Client: The target is a WG repeat-containing protein from Campylobacter concisus.

Target sequence: MLDEYKNELEISKEFDEVNDFSGGWARVKKDGKYYKVNTSGNIIFYYDENENLIEVLDKVIDRSNNTFFLSRLGDKFGLLDENFNVVVKNSIYGKFEVLQRINETTFLIKIAERDIFVDSEGNFR

Starting minibinder: QSEEEEDEEEFEEKQFELILNFLEKRAAAEASGEDVEETYSELNKEINAKLAQAMEEFRRKRRRRRRRQ

Structure prediction before any mutation:
């Protein structure tokens, strides 16, 4: 692992505000949004508009090579785009794969071995 | 296969059944000419309630197993 002092310096160049690391993570701010980052500078949580702590999980890439992140709030999963904007609300029970973004509000996903459409509110279609 | 993997598989099987039921009800409603948007709203309310119940049961089973160990 890289030197934590060096990692903290490099992280501070990427973020507008960087607090001290404690327990393997630090709270950071970028473009008006707050996150938790690990010592490697990877975002592991973000805070939504209501200050709920959303876990940032696996990076997923759809068939058109668009990048998203799976997210979790308690038992409910959702989806973030590459800029950490919510594109599917954390309302889906269970991890899912993103097969294809169909349009701005609709995704084809695979969940529990079934292909199904879901909208930005997390409703199945 | 561990007990935790069996519990996860059980939840996924329940979820698969609930999603299949959703799709079948959607197809029936579309064939009968029902209001599609109202149908989606009611079906989503139903499946979410059943999934929440299944998830709570799954988490209770995992907590009991961890305490026993």
């Amino acid at each position: 692992m890289l030197d934590e002092y060096k990692n903290e310096l490099e992280i501070s160049k990427e973020f507008d505000e960087v607090n001290d690391f404690s327990g393997g993570w630090a709270r950071v701010k970028k473009d008006g949004k707050y996150y938790k980052v690990n010592t490697s500078g990877n975002i592991i949580f973000y805070y939504d508009e209501n200050e709920n702590l959303i876990e940032v999980l696996d990076k997923v890439i759809d068939r058109s090579n668009n990048t998203f992140f799976l997210s979790r709030l308690g038992d409910k999963f959702g989806l973030l785009d590459e800029n950490f904007n919510v594109v599917v609300k954390n309302s889906i029970y269970g991890k899912f794969e993103v097969l294809q973004r169909i349009n701005e509000t609709t995704f084809l996903i695979k969940i529990a071995e079934r292909d199904i459409f879901v909208d930005s509110e997390g409703n199945f279609r | 296969q561990s007990e935790e993997e069996e519990d996860e598989e059980e939840f996924e099987e329940k979820q698969f059944e609930l999603i299949l039921n959703f799709l079948e009800k959607r197809a029936a409603a579309e064939a009968s000419g029902e209001d599609v948007e109202e149908t989606y709203s009611e079906l989503n309310k139903e499946i979410n309630a059943k999934l929440a119940q299944a998830m709570e049961e799954f988490r209770r089973k995992r907590r009991r197993r961890r305490r026993r160990q």

Consultant: All structures and binding effects here come from prediction, not from laboratory measurement.

Client: The first design changes binder leucine 23 to isoleucine and glutamate 37 to lysine, both in helices. Leu23 rests on the target's Arg114 and Ile116, and Glu37 forms a salt bridge with its Arg125. Would the binder hold more firmly?

Consultant: No, the predicted hold is about the same. Ile23 only grazes the target and Lys37 finds no lasting partner, so the original contacts seem dispensable. The starting design remains the parent, the best so far, on which replacements are made.

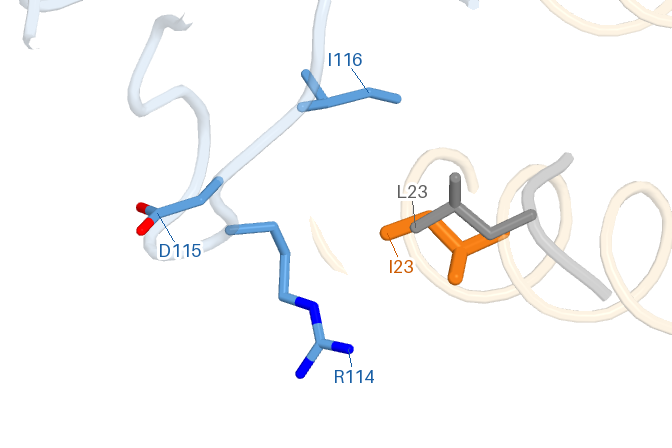
Leucine 23 to isoleucine by target Arg114, Asp115 and Ile116, with the old side chain gray, the new orange and target residues blue. Each close-up shows one of several predicted models, with close polar atoms joined by dashes; a bond that most other predictions lack is treated as absent in the text.

Client: In the first helix, Phe11 lies against target Tyr93, and Phe22 against target Ile116, Phe124 and Arg125. With phenylalanine 11 to tyrosine and phenylalanine 22 to methionine, do we lose affinity?

Consultant: Yes, predicted affinity falls sharply, and no reliable complex emerges. Flexible methionine may fill that patch less well than a ring, though the added hydroxyl at 11 could also be responsible.

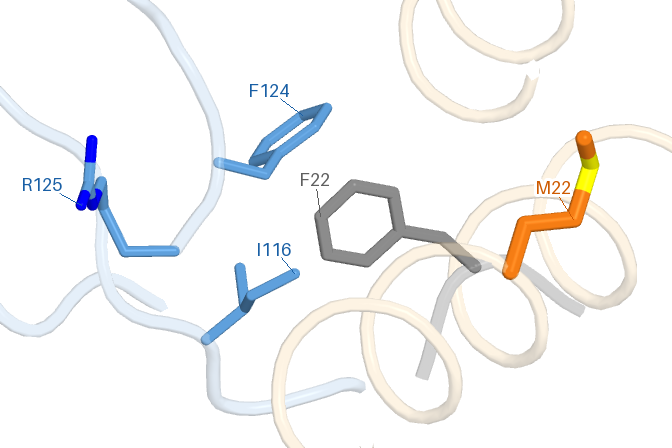
Phenylalanine 22 to methionine, overlaid on the parent's pose, by target Ile116, Phe124 and Arg125.

Client: Does glutamate 12 to tyrosine, with tyrosine 40 to lysine, improve binding? Glu12 brushes target Ala112, while Tyr40, in the second helix, leans on target Arg125.

Consultant: No, modelled binding is much worse, with no dependable placement. Lysine may be repelled by Arg125, but the two replacements cannot be separated here.

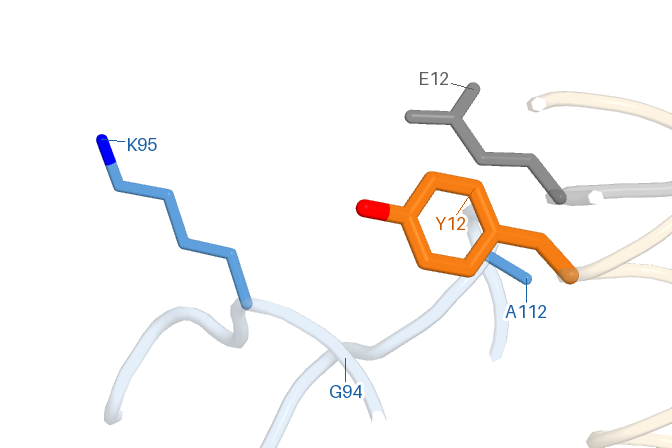
Glutamate 12 to tyrosine by target Gly94, Lys95 and Ala112.

Client: Asn44 touches target Asn123 and hydrogen-bonds to the backbone of target Phe124. Would asparagine 44 to tyrosine give a firmer hold?

Consultant: No, a far weaker one is predicted, and the binder's position becomes uncertain. A bulky ring probably cannot reproduce the small amide's close bond.

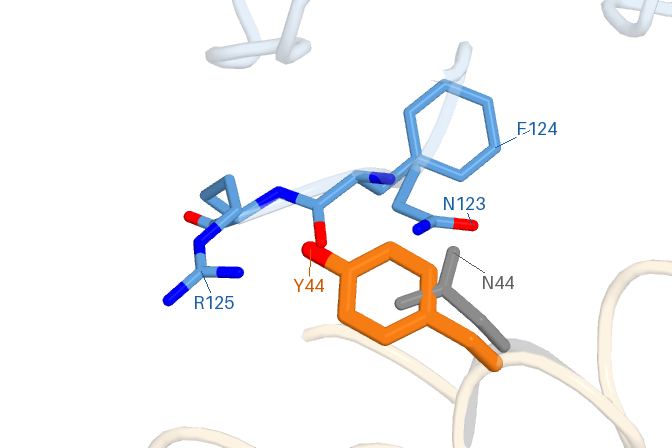
Asparagine 44 to tyrosine, overlaid on the parent's pose, by target Asn123, Phe124 and Arg125.

Client: Further along that helix, Met55 sits against target Asp75 and Tyr93. Does methionine 55 to lysine cost affinity?

Consultant: Yes, computed affinity drops steeply, leaving no credible arrangement. Despite the nearby aspartate, this spot seems to need uncharged packing against Tyr93.

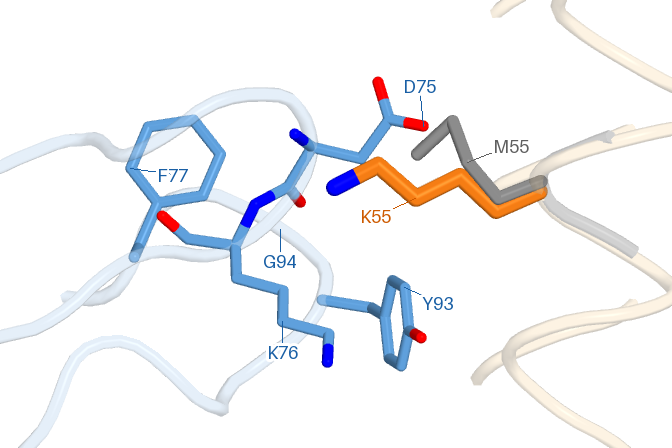
Methionine 55 to lysine, overlaid on the parent's pose, by target Asp75 and Tyr93.

Client: Gln15 bonds to the backbone of target Tyr93 and touches target Ile111 and Ala112; Asn48 has no stable partner. Do glutamine 15 to isoleucine and asparagine 48 to leucine make the binder stick better?

Consultant: No, predicted binding worsens. Ile15 keeps the packing but loses the hydrogen bond, and Leu48 skims target Ser91, Gly122 and Asn123. Binder Ile19 and Leu51 gain contacts, so the cause is unclear.

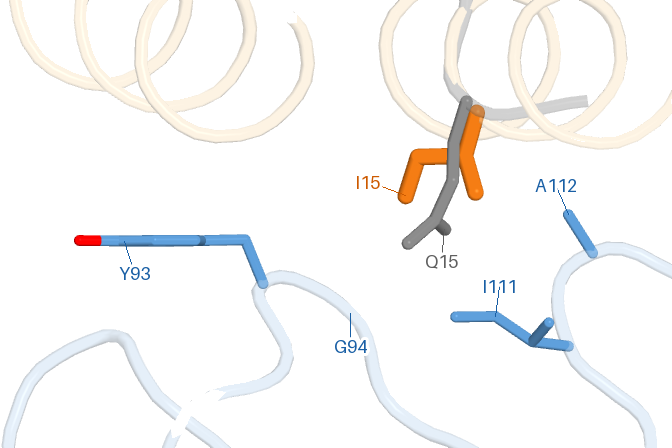
Glutamine 15 to isoleucine by target Tyr93, Ile111 and Ala112.

Client: Arg26, in the first helix, lies along target Arg125 and bonds to its backbone. With arginine 26 to aspartate, would the hold be firmer?

Consultant: No, it is predicted to loosen. Asp26 makes no lasting contact. Its charge complements Arg125, but it is probably too short and cannot donate the hydrogen bond.

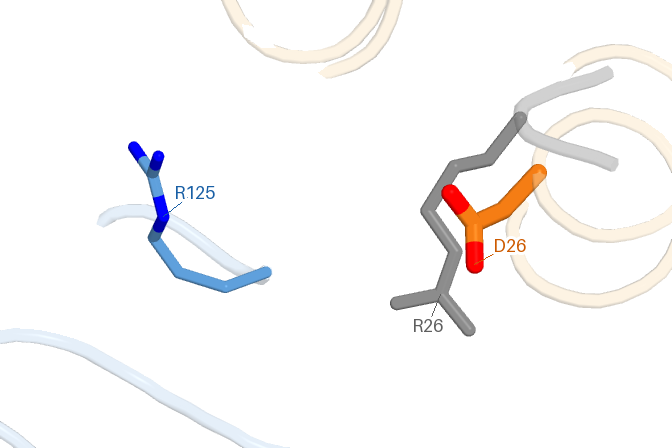
Arginine 26 to aspartate by target Arg125.

Client: Suppose we make glutamine 15 to methionine and isoleucine 47 to leucine. Gln15 has that bond to target Tyr93, and Ile47 meets target Phe124. Does affinity suffer?

Consultant: Yes, modelled affinity falls. Met15 touches target Tyr93, Gly94, Ile111 and Ala112 without the bond, Leu47 still meets Phe124, and binder Phe16 gains a backbone bond to target Arg114. Either new side chain may fit less well.

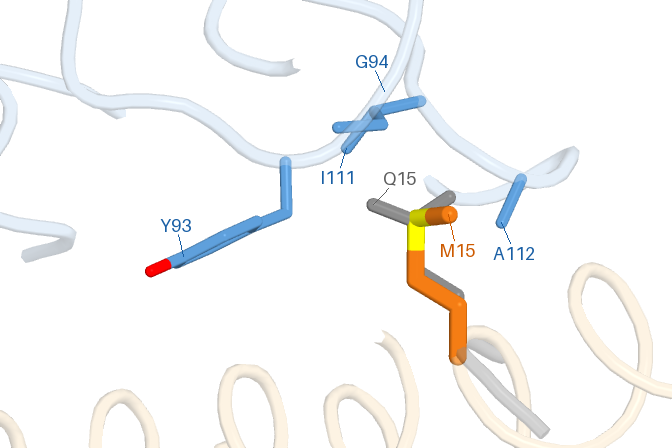
Glutamine 15 to methionine by target Tyr93, Gly94, Ile111 and Ala112.

Client: Glu12 only brushes target Ala112. Does glutamate 12 to aspartate help binding?

Consultant: No, predicted binding is far worse, with no trustworthy complex. So faint a contact does not explain this, although aspartate is generally a poorer helix former.

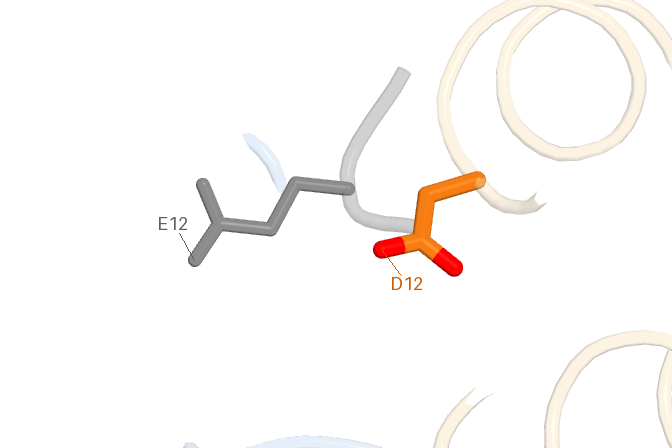
Glutamate 12 to aspartate, overlaid on the parent's pose, with no target residue near enough to draw.

Client: Leu23 rests on target Arg114 and Ile116, while Glu30 has no steady contact. Would leucine 23 to glutamine and glutamate 30 to arginine tighten the hold?

Consultant: Yes, the computed hold is firmer, and this becomes the parent. Gln23 still touches Ile116 and hydrogen-bonds to Arg114 and the backbone of target Asp115. An amide plausibly suits this polar strand edge, though Arg30 may contribute without a stable contact.

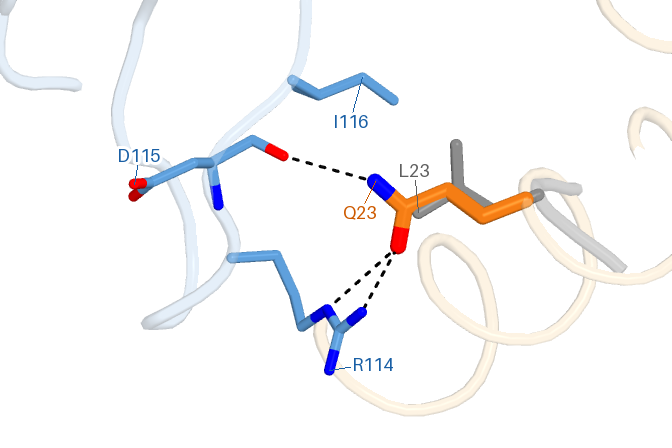
Leucine 23 to glutamine by target Arg114, Asp115 and Ile116.

Client: On this parent, do we lose affinity with glutamate 12 to aspartate, beside target Ala112, plus isoleucine 47 to leucine, against target Phe124?

Consultant: Yes, the predicted loss is large, and placement is unreliable. Asp12 does the same alone on the starting design, making it the likelier cause.

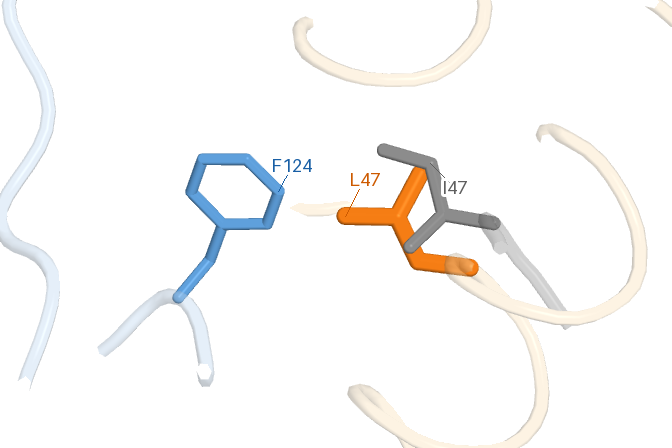
Isoleucine 47 to leucine by target Phe124.

Client: Gln15 still bonds to target Tyr93 and touches target Ile111 and Ala112. Does glutamine 15 to isoleucine, by itself, improve binding?

Consultant: Yes, modelled binding improves, giving a new parent. Ile15 gives up the bond and stays on Ile111 and Ala112. Binder Ile19 gains target Ile116 and Phe124, and binder Leu51 also gains Phe124, suggesting better nonpolar seating. The earlier setback with Ile15 may reflect Leu48 or the different parent.

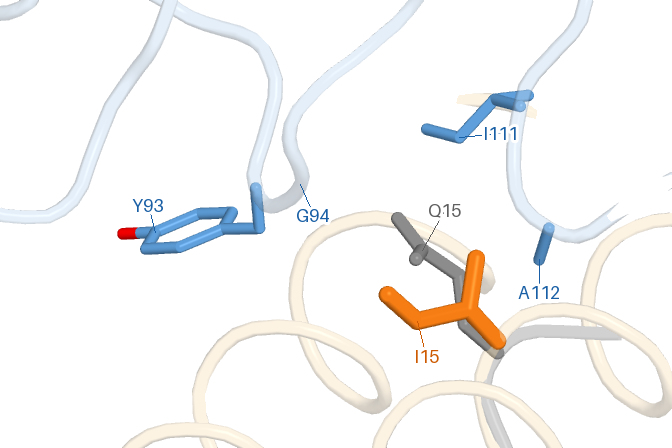
Glutamine 15 to isoleucine by target Tyr93, Ile111 and Ala112.

Client: Leu51 contacts target Tyr93 and Phe124, and Arg59 forms a salt bridge with target Asp75. Would leucine 51 to glutamate and arginine 59 to histidine hold more firmly?

Consultant: No, far less firmly in the prediction, with no convincing complex. A charge between aromatic rings is probably costly, and short, mostly neutral histidine is unlikely to keep the bridge. Either could be responsible.

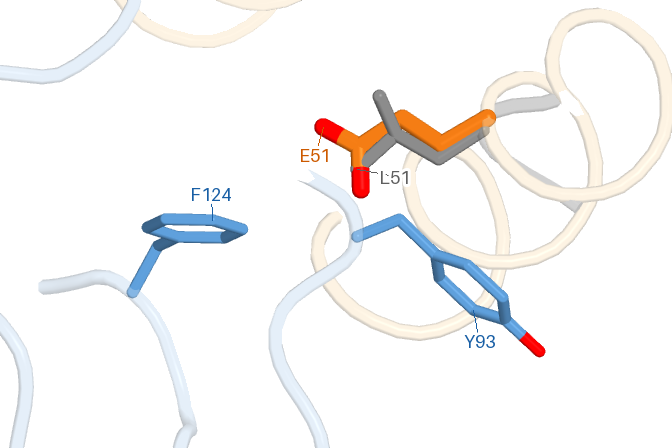
Leucine 51 to glutamate, overlaid on the parent's pose, by target Tyr93 and Phe124.

Client: Ile19 nestles among target Ile111, Arg114, Ile116 and Phe124. Do we lose affinity with isoleucine 19 to phenylalanine?

Consultant: Yes, predicted affinity falls sharply. Phe19 reaches the same residues, but binder Ile15, Phe22 and Gln23 lose their packing on target Ile111, Arg125 and Ile116, respectively. The larger ring seems to prop the helix away.

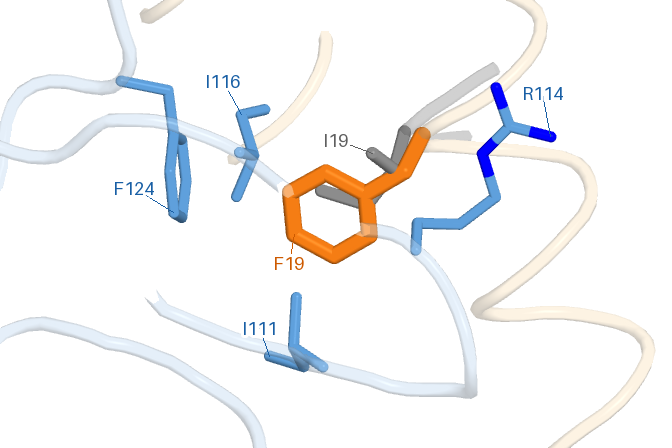
Isoleucine 19 to phenylalanine among target Ile111, Arg114, Ile116 and Phe124.

Client: Arg26 and Tyr40 both lean on target Arg125, with Arg26 bonding to its backbone. Do arginine 26 to lysine and tyrosine 40 to arginine improve binding?

Consultant: No, computed binding worsens. Lys26 preserves the contacts, but Arg40 finds no steady partner. Binder Glu37 loses its salt bridge, and Gln23 its packing on target Ile116. Trading the ring for a positive charge is the likelier cause.

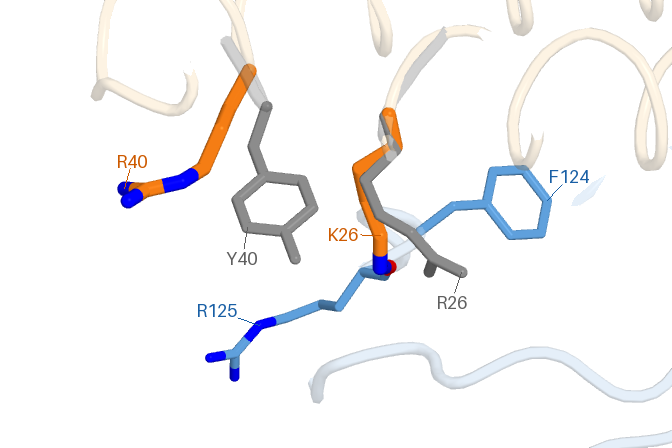
Arginine 26 to lysine and tyrosine 40 to arginine by target Phe124 and Arg125.

Client: Would tyrosine 40 to phenylalanine, at that same contact with target Arg125, give a firmer hold?

Consultant: No, the predicted hold is about the same, so the parent stays. Phe40 also lies on Arg125, suggesting that the ring matters more than the hydroxyl.

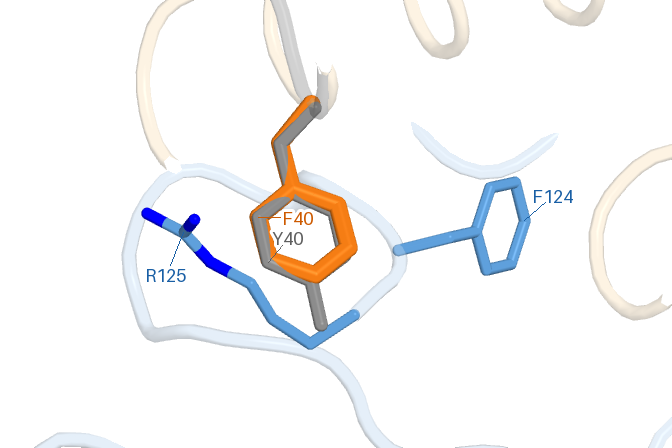
Tyrosine 40 to phenylalanine by target Phe124 and Arg125.

Client: Glu12 brushes target Ala112, and Phe16 covers target Ala112, Glu113 and Arg114. With glutamate 12 to tyrosine and phenylalanine 16 to glycine, do we lose affinity?

Consultant: No, predicted affinity rises, and this becomes the parent. Tyr12 lies on target Gly94 and Ala112 and bonds to the backbone of target Lys95, while Gly16's backbone bonds to Arg114. These gains apparently outweigh Ile19 leaving target Phe124, and Gln23 leaving target Arg114 and Ile116. Glycine may make room for tyrosine, but neither earns the credit alone.

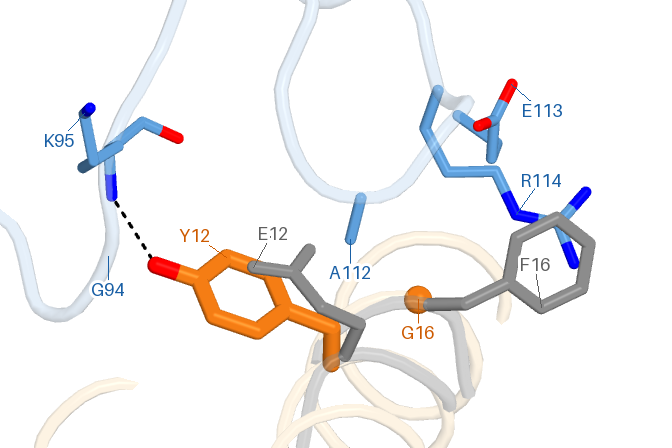
Glutamate 12 to tyrosine and phenylalanine 16 to glycine by target Gly94, Lys95, Ala112 and Arg114.

Client: Leu20 rests against target Arg114. Does leucine 20 to aspartate make the binder stick better?

Consultant: No, modelled binding stays roughly level, and the parent is retained. Asp20 forms a salt bridge with Arg114, which perhaps just offsets the lost packing.

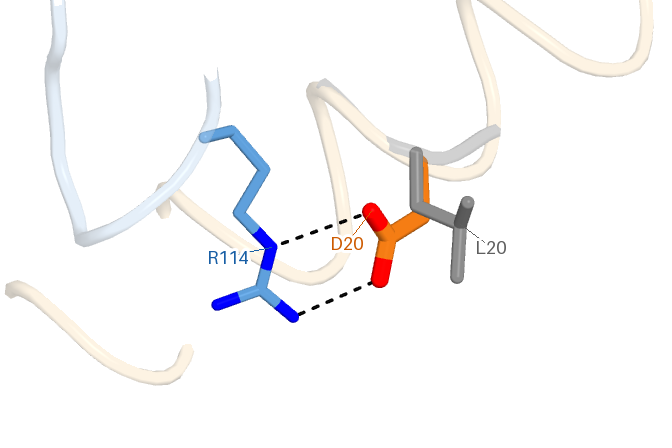
Leucine 20 to aspartate by target Arg114.

Client: Gly16 bonds to target Arg114, and Ile19 touches target Ile111, Arg114 and Ile116. Would glycine 16 to valine and isoleucine 19 to asparagine strengthen the hold?

Consultant: No, the predicted hold is far weaker, with no reliable arrangement. Asparagine probably suits that greasy patch poorly, and branched valine may obstruct the backbone's approach.

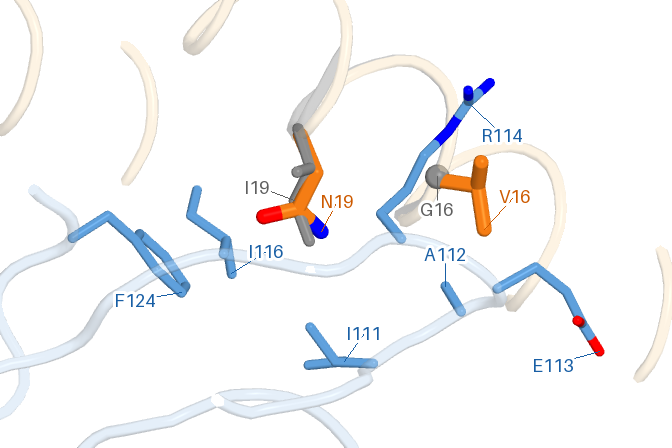
Glycine 16 to valine and isoleucine 19 to asparagine, overlaid on the parent's pose, by target Ile111, Arg114 and Ile116.

Client: Which design is best overall?

Consultant: The one carrying Tyr12, Ile15, Gly16, Gln23 and Arg30. It is predicted to bind far better than the start, with a confidently modelled interface.

Its sequence is: QSEEEEDEEEFYEKIGELILNFQEKRAAARASGEDVEETYSELNKEINAKLAQAMEEFRRKRRRRRRRQ

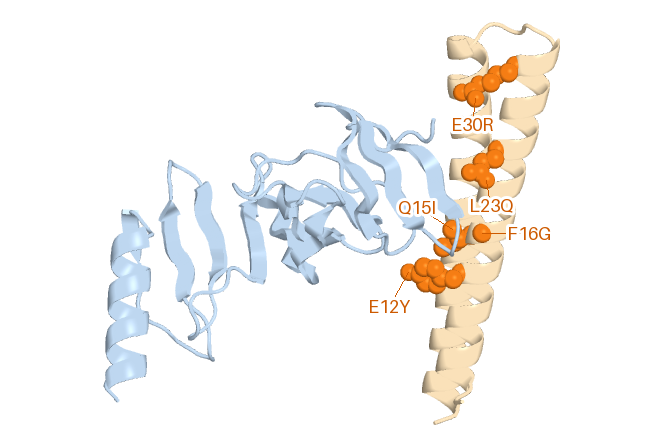
The final complex, with the target pale blue, the binder pale orange and side chains differing from the start as orange spheres.

Client: What does this target want from a binder?

Consultant: On the binder's first helix, the predictions favor isoleucines at 15 and 19 against the target's nonpolar strand residues, and Tyr12 paired with Gly16. They favor keeping Phe22 on target Ile116 and Phe124, an amide at 23 for the backbone of target Asp115, and a long hydrogen-bond donor at 26 for that of Arg125.

On the second helix, they favor an aromatic ring at 40, the small amide of Asn44, nonpolar residues at 47, 51 and 55 against target Phe124 and Tyr93, and Arg59 facing target Asp75. Positions 20 and 37 appear more tolerant.

They disfavor aspartate at 12 or 26, bulky rings at 19 or 44, and lysine at 55. On evidence from paired replacements only, they also argue against positive charge at 40 and polar side chains at 19 or 51.